The target was a DRBM domain-containing protein from Armillaria, possibly a single domain of it.

Target sequence: MPSNRGTVELNNYLQSKGMLASLSWIESISGPRYGPTWTCICKIDGQVRGIGTGAQKHVARDVAASQALNTLIERHQ

Starting nanobody, numbered sequentially along the chain: QVQLVESGGGSVQAGGSLRLSCAASGRTSNVRFWAWFRQAPGKERENVAVIIVPNGSTYYAESVKGRFTISRDNAKNTVYLQMNSLKPEDTAVYYCAAFVPLSDDDDGGVLHTYWGQGTQVTVSS

Predicted complex (target, then binder):
């Protein structure tokens, strides 16, 4: 099951592989200030690996991170 | 300001194809990348595909890889989503998105997202 703390798990995975420095983020916001939508894009080695949305930035980051982690794990299997 | 208008949605039988279009207008020269998202009833909006402006690199959600293709026509200022081998699980409202710097300078790296109003895709089994 994907973790609700996807950013933590992605960081741990990348650190265990010596790849933490390859991680970077693009953040974007839309909608009204009292109810914004955040979009966060997880890039690894300059490549988009996950994209998440959420009402709070950390939610959007966690979604993106979980997607990226799943992609990395599946590629190594 | 960027305005996005999606079209090409409709109803189709499973296994069929649809081509969505996203006509962009306004200050589109600063768009860093374009994307398609979708939202099924009772589910969160999810990314489907991305195209990055400078080099045309693409990204696809695993659920659509090999079936969907995002492309861009610079002359028409239009982004497309070719959807093949459609499944009932693809039923959703599809949204075009453009990601643009918050200001004309490059001081933050935070972008603003412009969304279209969406186009319905319904896939019958």
């Amino acid at each position: 099951m994907p973790s609700n703390r996807g950013t933590v798990e992605l960081n741990n995975y990348l650190q265990s592989k010596g790849m933490l420095a390859s991680l970077s983020w693009i953040e974007s916001i839309s909608g009204p200030r009292y109810g914004p939508t955040w979009t966060c894009i997880c890039k690894i080695d300059g490549q988009v690996r996950g994209i998440g949305t959420g009402a709070q930035k950390h939610v959007a980051r966690d979604v993106a991170a979980s997607q990226a982690l799943n992609t990395l794990i599946e590629r190594h299997q | 300001q960027v305005q996005l208008v999606e079209s090409g949605g409709g109803s189709v039988q499973a296994g069929g194809s649809l081509r969505l279009s996203c006509a962009a207008s306004g200050r589109t020269s600063n768009v860093r990348f374009w994307a398609w998202f979708r939202q099924a009833p009772g589910k969160e909006r999810e990314n489907v595909a991305v195209i990055i402006v400078p080099n045309g690199s693409t990204y696809y959600a695993e659920s659509v890889k090999g079936r969907f293709t995002i492309s861009r026509d610079n002359a028409k200022n239009t982004v497309y989503l070719q959807m093949n081998s459609l499944k009932p699980e693809d039923t959703a409202v599809y949204y075009c998105a453009a990601f643009v710097p918050l200001s004309d300078d490059d001081d933050g790296g935070v972008l603003h997202t412009y969304w279209g109003q969406g186009t319905q895709v319904t896939v019958s089994s």

All structures and effects described here were computed, coming from comparisons of predicted interfaces rather than from measurements.

The first variant changed V to I at position 50, in the binder's CDR2, and predicted affinity stayed about the same. Isoleucine adds one carbon to a branched, nonpolar side chain. Neither design could be placed on the target with confidence, so there were no reliable contacts to compare. The starting design remained the template.

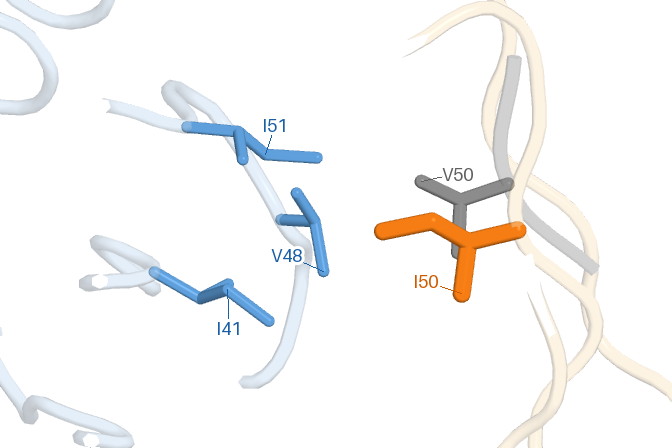
V to I at binder position 50 beside target I41, V48 and I51, with the old side chain in gray, the new one in orange and target residues in blue. Dashes in these pictures mark polar contacts in a single prediction; a bond that most other predictions lack is treated as absent in the text.

Substituting V to L at position 110, in CDR3, gave higher predicted affinity. The model now settled on a binding arrangement, with L110 resting against E27 and S28 on a target strand. Leucine reaches farther than valine and may have covered the nonpolar parts of these polar residues better. This variant became the template.

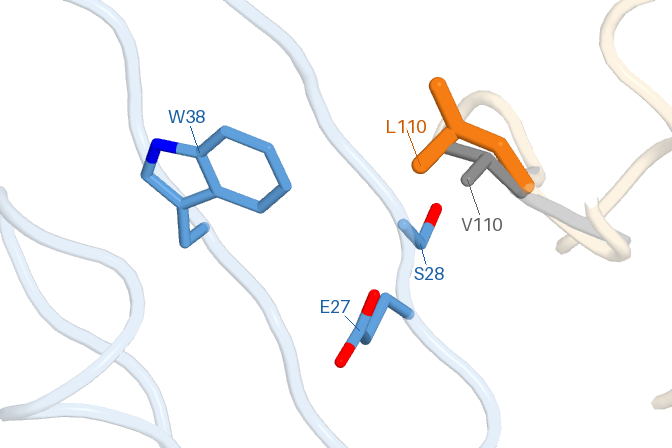
V to L at binder position 110, with target E27, S28 and W38.

Two substitutions came together, Y to V at position 59 in CDR2 and T to S at position 113 in CDR3, and predicted affinity was much lower. In the template, Y59 lay across target V48, R49, G50 and I51 and hydrogen-bonded to Q67 in a target helix. T113 bonded to target S28 through both its side chain and backbone, and paired with the backbone of target I29. The variant had no dependable placement. Valine lacks tyrosine's ring and hydroxyl, while serine lacks threonine's methyl, and either loss could have been responsible.

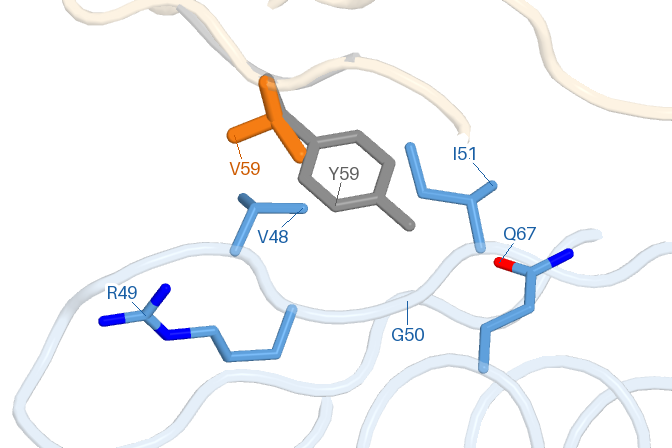
Y to V at binder position 59, overlaid on the earlier design's pose, with target V48, R49, G50, I51 and Q67.

With N to S at position 30, in CDR1, predicted affinity was essentially unchanged. Neither residue kept in contact with the target, which probably explains why one small polar side chain served as well as the other. The template kept N30.

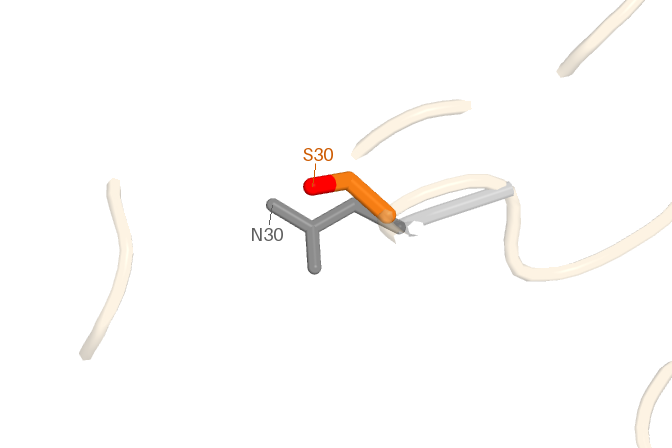
N to S at binder position 30, with no target residue near enough to draw.

Changing L to P at position 102, in CDR3, made predicted affinity far lower. L102 had no consistent contact with the target, yet the variant's placement became uncertain. Proline restricts the backbone and removes its amide hydrogen, so it may have distorted the loop that presented the contacting residues.

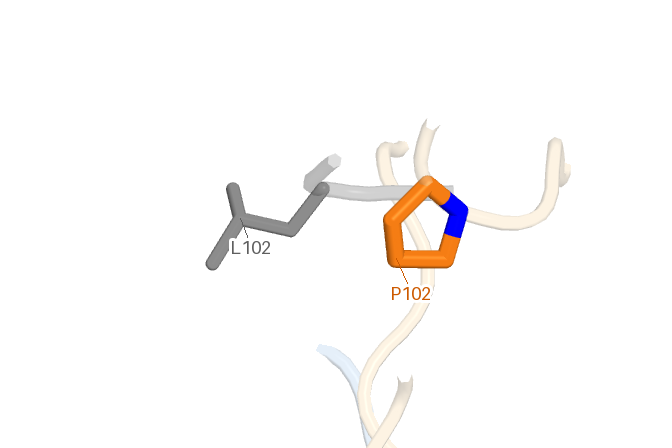
L to P at binder position 102, with no target residue within drawing range.

Predicted affinity was lower after D to T at position 105, also in CDR3. D105 had likewise made no lasting target contact, and the model could not dock the variant reliably. The contacts did not explain this, though losing a charge within a run of aspartates could have altered the loop's shape.

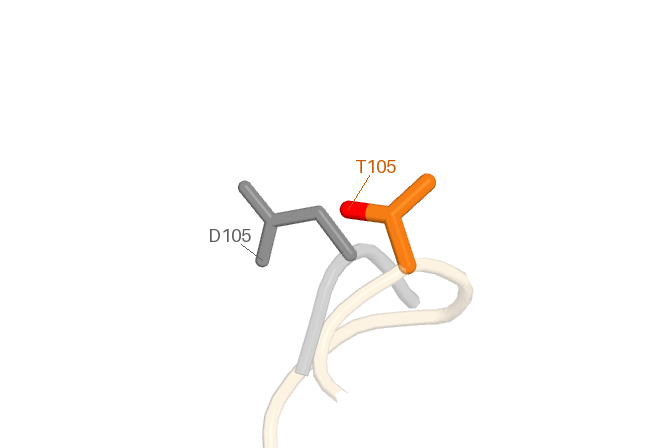
D to T at binder position 105, with no target residue close enough to show.

The substitution L to N at position 111, in CDR3, led to lower predicted affinity. L111 had packed against target I26 and S28, while its backbone paired with those of target E27 and I29 and also bonded to S28. With asparagine, no clear binding arrangement emerged. Backbone bonds are open to either residue in principle, so leucine's nonpolar packing probably helped hold them in register.

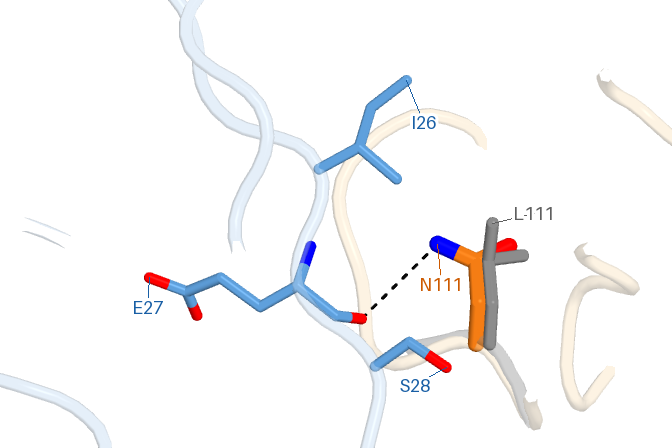
L to N at binder position 111, with target I26, E27 and S28.

A variant combining F to Y at position 33, in CDR1, with G to N at position 109, in CDR3, had higher predicted affinity. Y33 sat against target I26 and I41, as F33 had. Where G109 had only grazed target E27, N109 formed a backbone-to-backbone hydrogen bond with it, although the binder's L110 lost its packing on target S28. The new bond plausibly extended the pairing between loop and strand, but this comparison could not divide the credit. Both substitutions entered the template.

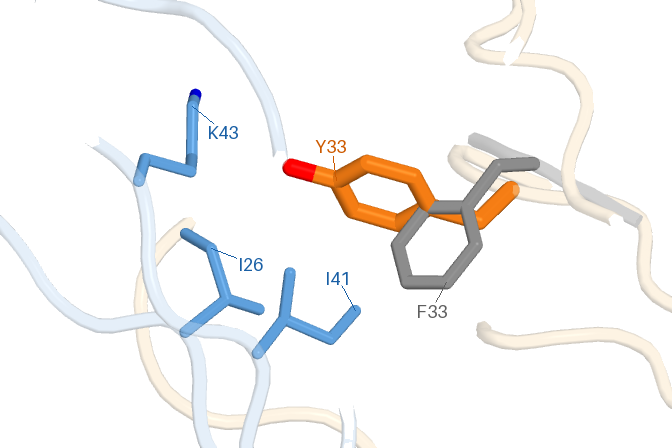
F to Y at binder position 33, with target I26, I41 and K43.

When F to Y at position 99 was paired with L to K at position 102, both in CDR3, predicted affinity was much lower. F99 had packed on target S28 and T39, and L102 had just brushed target I29. The variant could not be positioned with confidence. An added hydroxyl may have fitted poorly at 99, or a charge may have disturbed the loop at 102, and the two effects could not be separated.

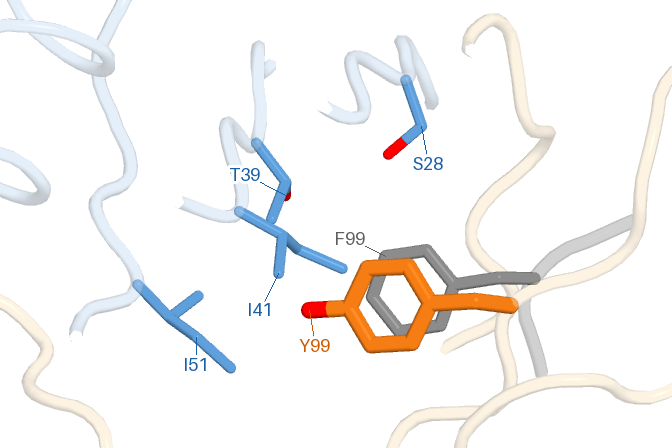
F to Y at binder position 99, with target S28, T39, I41 and I51.

On its own, T to N at position 113 produced a far lower predicted affinity. N113 still hydrogen-bonded to target S28 through its side chain, but the backbone bonds to target S28 and I29 disappeared. A new bond from binder Y33 to target K43 did not compensate. Threonine's branched side chain favors an extended backbone, which suggested that its role included holding this segment in a strand-like shape.

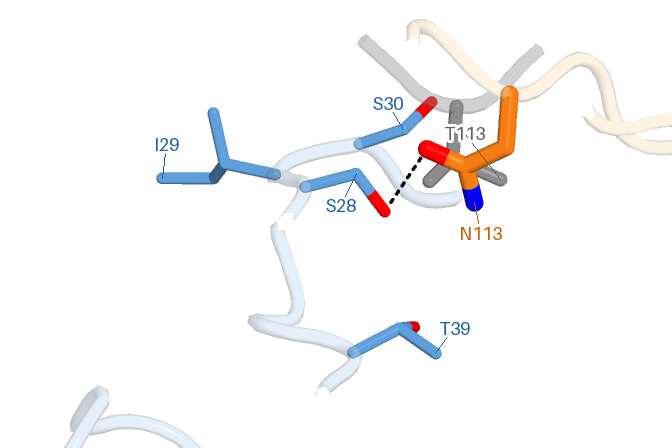
T to N at binder position 113, with target S28, I29, S30 and T39.

L to N at position 111 was tried again on the updated template, and predicted affinity came out much lower. L111 had the same packing on target I26 and S28 and the same backbone bonds as before, and asparagine again left the placement unresolved. The additions at binder positions 33 and 109 had apparently not relieved the need for leucine's nonpolar surface.

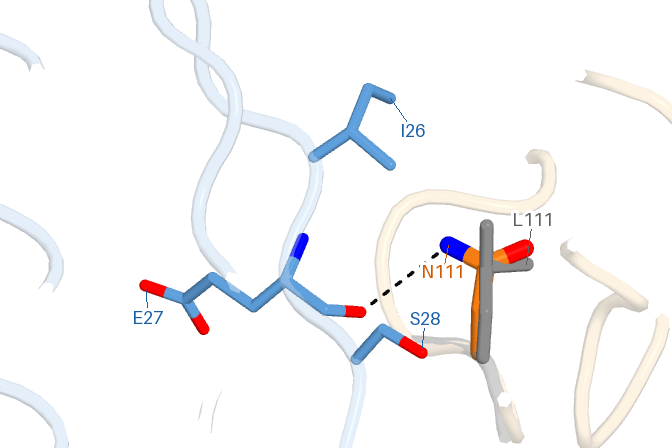
L to N at binder position 111 in the updated template, with target I26, E27 and S28.

Reversing Y to F at position 33 left predicted affinity far lower. The template's packing on target I26 and I41 gave way to an uncertain arrangement. Since only a hydroxyl was removed, this variant showed that it mattered when binder N109 was present. The contacts did not say why: phenylalanine had packed on the same residues earlier, and Y33 had no steady hydrogen bond to the target in this template.

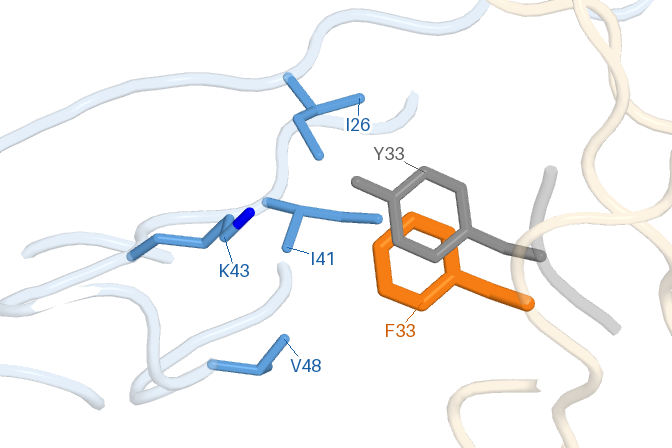
Y to F at binder position 33, with target I26, I41, K43 and V48.

Predicted affinity was also much lower with F to V at position 99. The ring had covered target S28 and T39, and without it the model found no convincing way to seat the binder. Valine is nonpolar too, but was probably too short to span those residues.

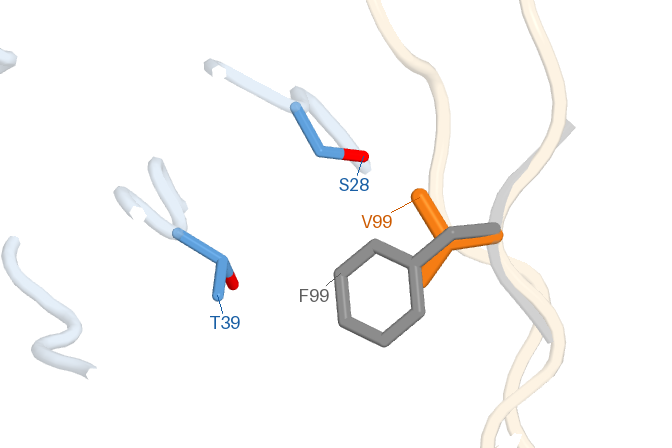
F to V at binder position 99, overlaid on the earlier design's pose, with target S28 and T39.

Together, Y to N at position 33 and T to H at position 113 gave far lower predicted affinity. Neither the packing of Y33 on target I26 and I41 nor the bonds of T113 to target S28 and I29 could be confirmed, since the placement was unreliable. Asparagine offers little nonpolar surface to isoleucines, and histidine is bulky for a closely paired backbone. Both positions had already proved sensitive, so either could have accounted for the drop.

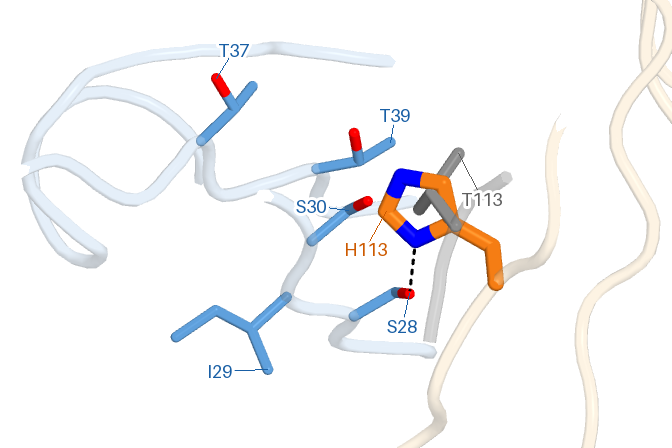
T to H at binder position 113, with target S28, I29, S30, T37 and T39.

For H to R at position 112, in CDR3, predicted affinity was higher. H112 had hydrogen-bonded to the backbone of target I29 and packed on target S30, whereas R112 only lightly touched target S28 and I29. These sparser contacts did not explain the gain. Arginine may have suited the extended backbone better, or its positive charge may have complemented the acidic loop. R112 was carried into the template.

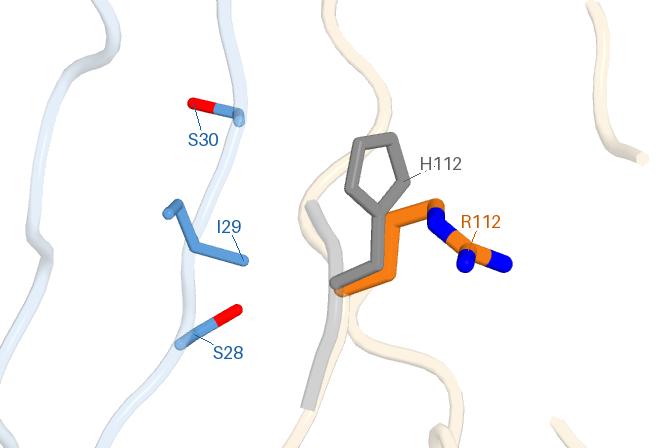
H to R at binder position 112, with target S28, I29 and S30.

Combining Y to L at position 33 with R to H at position 112 resulted in much lower predicted affinity. In the template, Y33 packed on target I41 and R112 skimmed target S28 and I29, but the variant had no trustworthy placement. H112 had supported a defined interface in the previous template, from which this variant differed only at 33. That pointed to leucine as a poor replacement for tyrosine, despite its nonpolar character.

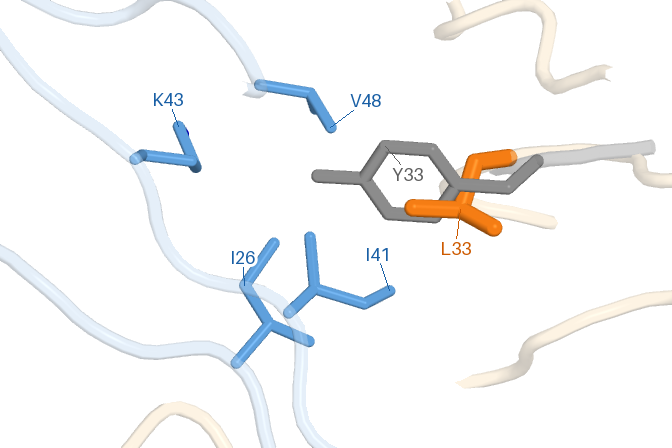
Y to L at binder position 33, with target I26, I41, K43 and V48.

Changing R to N at position 112 brought lower predicted affinity. Both residues made the same faint contact with target S28 and I29, so the contacts offered no explanation. As histidine had also fared worse than arginine, length or positive charge may have helped here. The template kept R112.

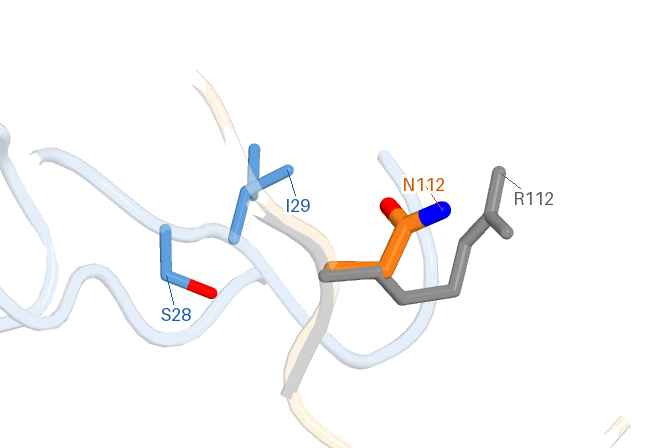
R to N at binder position 112, with target S28 and I29.

With G to P at position 108, in CDR3, predicted affinity was higher. G108 had grazed target I26, and P108 made no persistent target contact, so the benefit was probably indirect. Replacing flexible glycine with proline may have steadied the loop just before the segment that paired with the target. This contrasted with proline at binder position 102, showing how much the effect of a rigid residue depended on its location. P108 was retained.

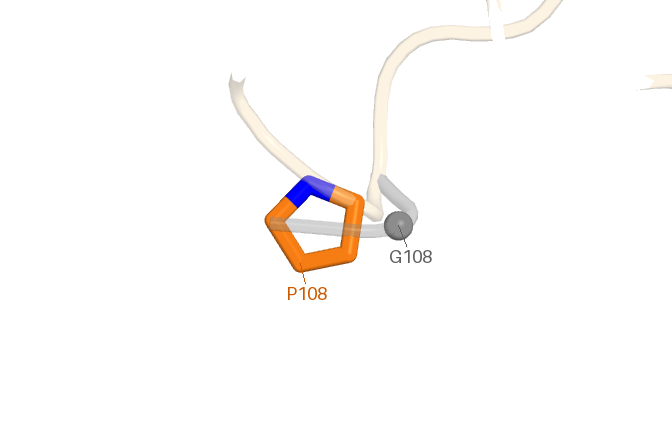
G to P at binder position 108, with no target residue near enough to appear.

That variant was the best overall, with a confidently modelled interface and far higher predicted affinity than the starting design. It carried F to Y at position 33, G to P at 108, G to N at 109, V to L at 110 and H to R at 112.

Final sequence: QVQLVESGGGSVQAGGSLRLSCAASGRTSNVRYWAWFRQAPGKERENVAVIIVPNGSTYYAESVKGRFTISRDNAKNTVYLQMNSLKPEDTAVYYCAAFVPLSDDDDPNLLRTYWGQGTQVTVSS

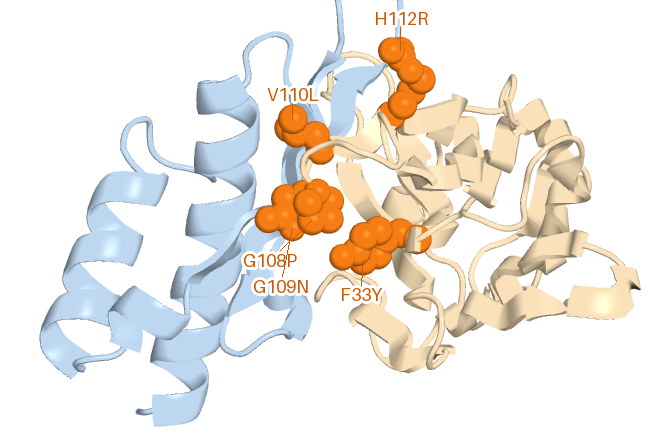
The whole final complex, with the target in pale blue, the binder in pale orange and side chains that differ from the start as orange spheres.

Against this target, the predictions favored a CDR3 that paired with the strand from target I26 to S30. Binder N109, L111, R112 and T113 supplied backbone hydrogen bonds, and framework W115 bonded to target S30. The preferred side chains were nonpolar leucine at 110 and 111, long and positive arginine at 112, and small, branched threonine at 113, with proline at 108 ahead of them.

They also favored aromatic cover on the target's sheet: binder Y33, including its hydroxyl, over target I26 and I41, and binder F99 over target S28 and T39. Binder Y59 lay on target V48, R49 and I51 and bonded to the R49 backbone, though it was never changed alone. Binder F37, N47, V50 and I52 added packing across target V48, I51 and T53, and the backbone of binder R45 bonded to target T53.

The predictions argued against smaller side chains at binder positions 33 and 99, asparagine at 111, 112 or 113, proline at 102 and threonine at 105. Binder E62 remained near the like-charged target E74, a possible repulsion that no variant tested.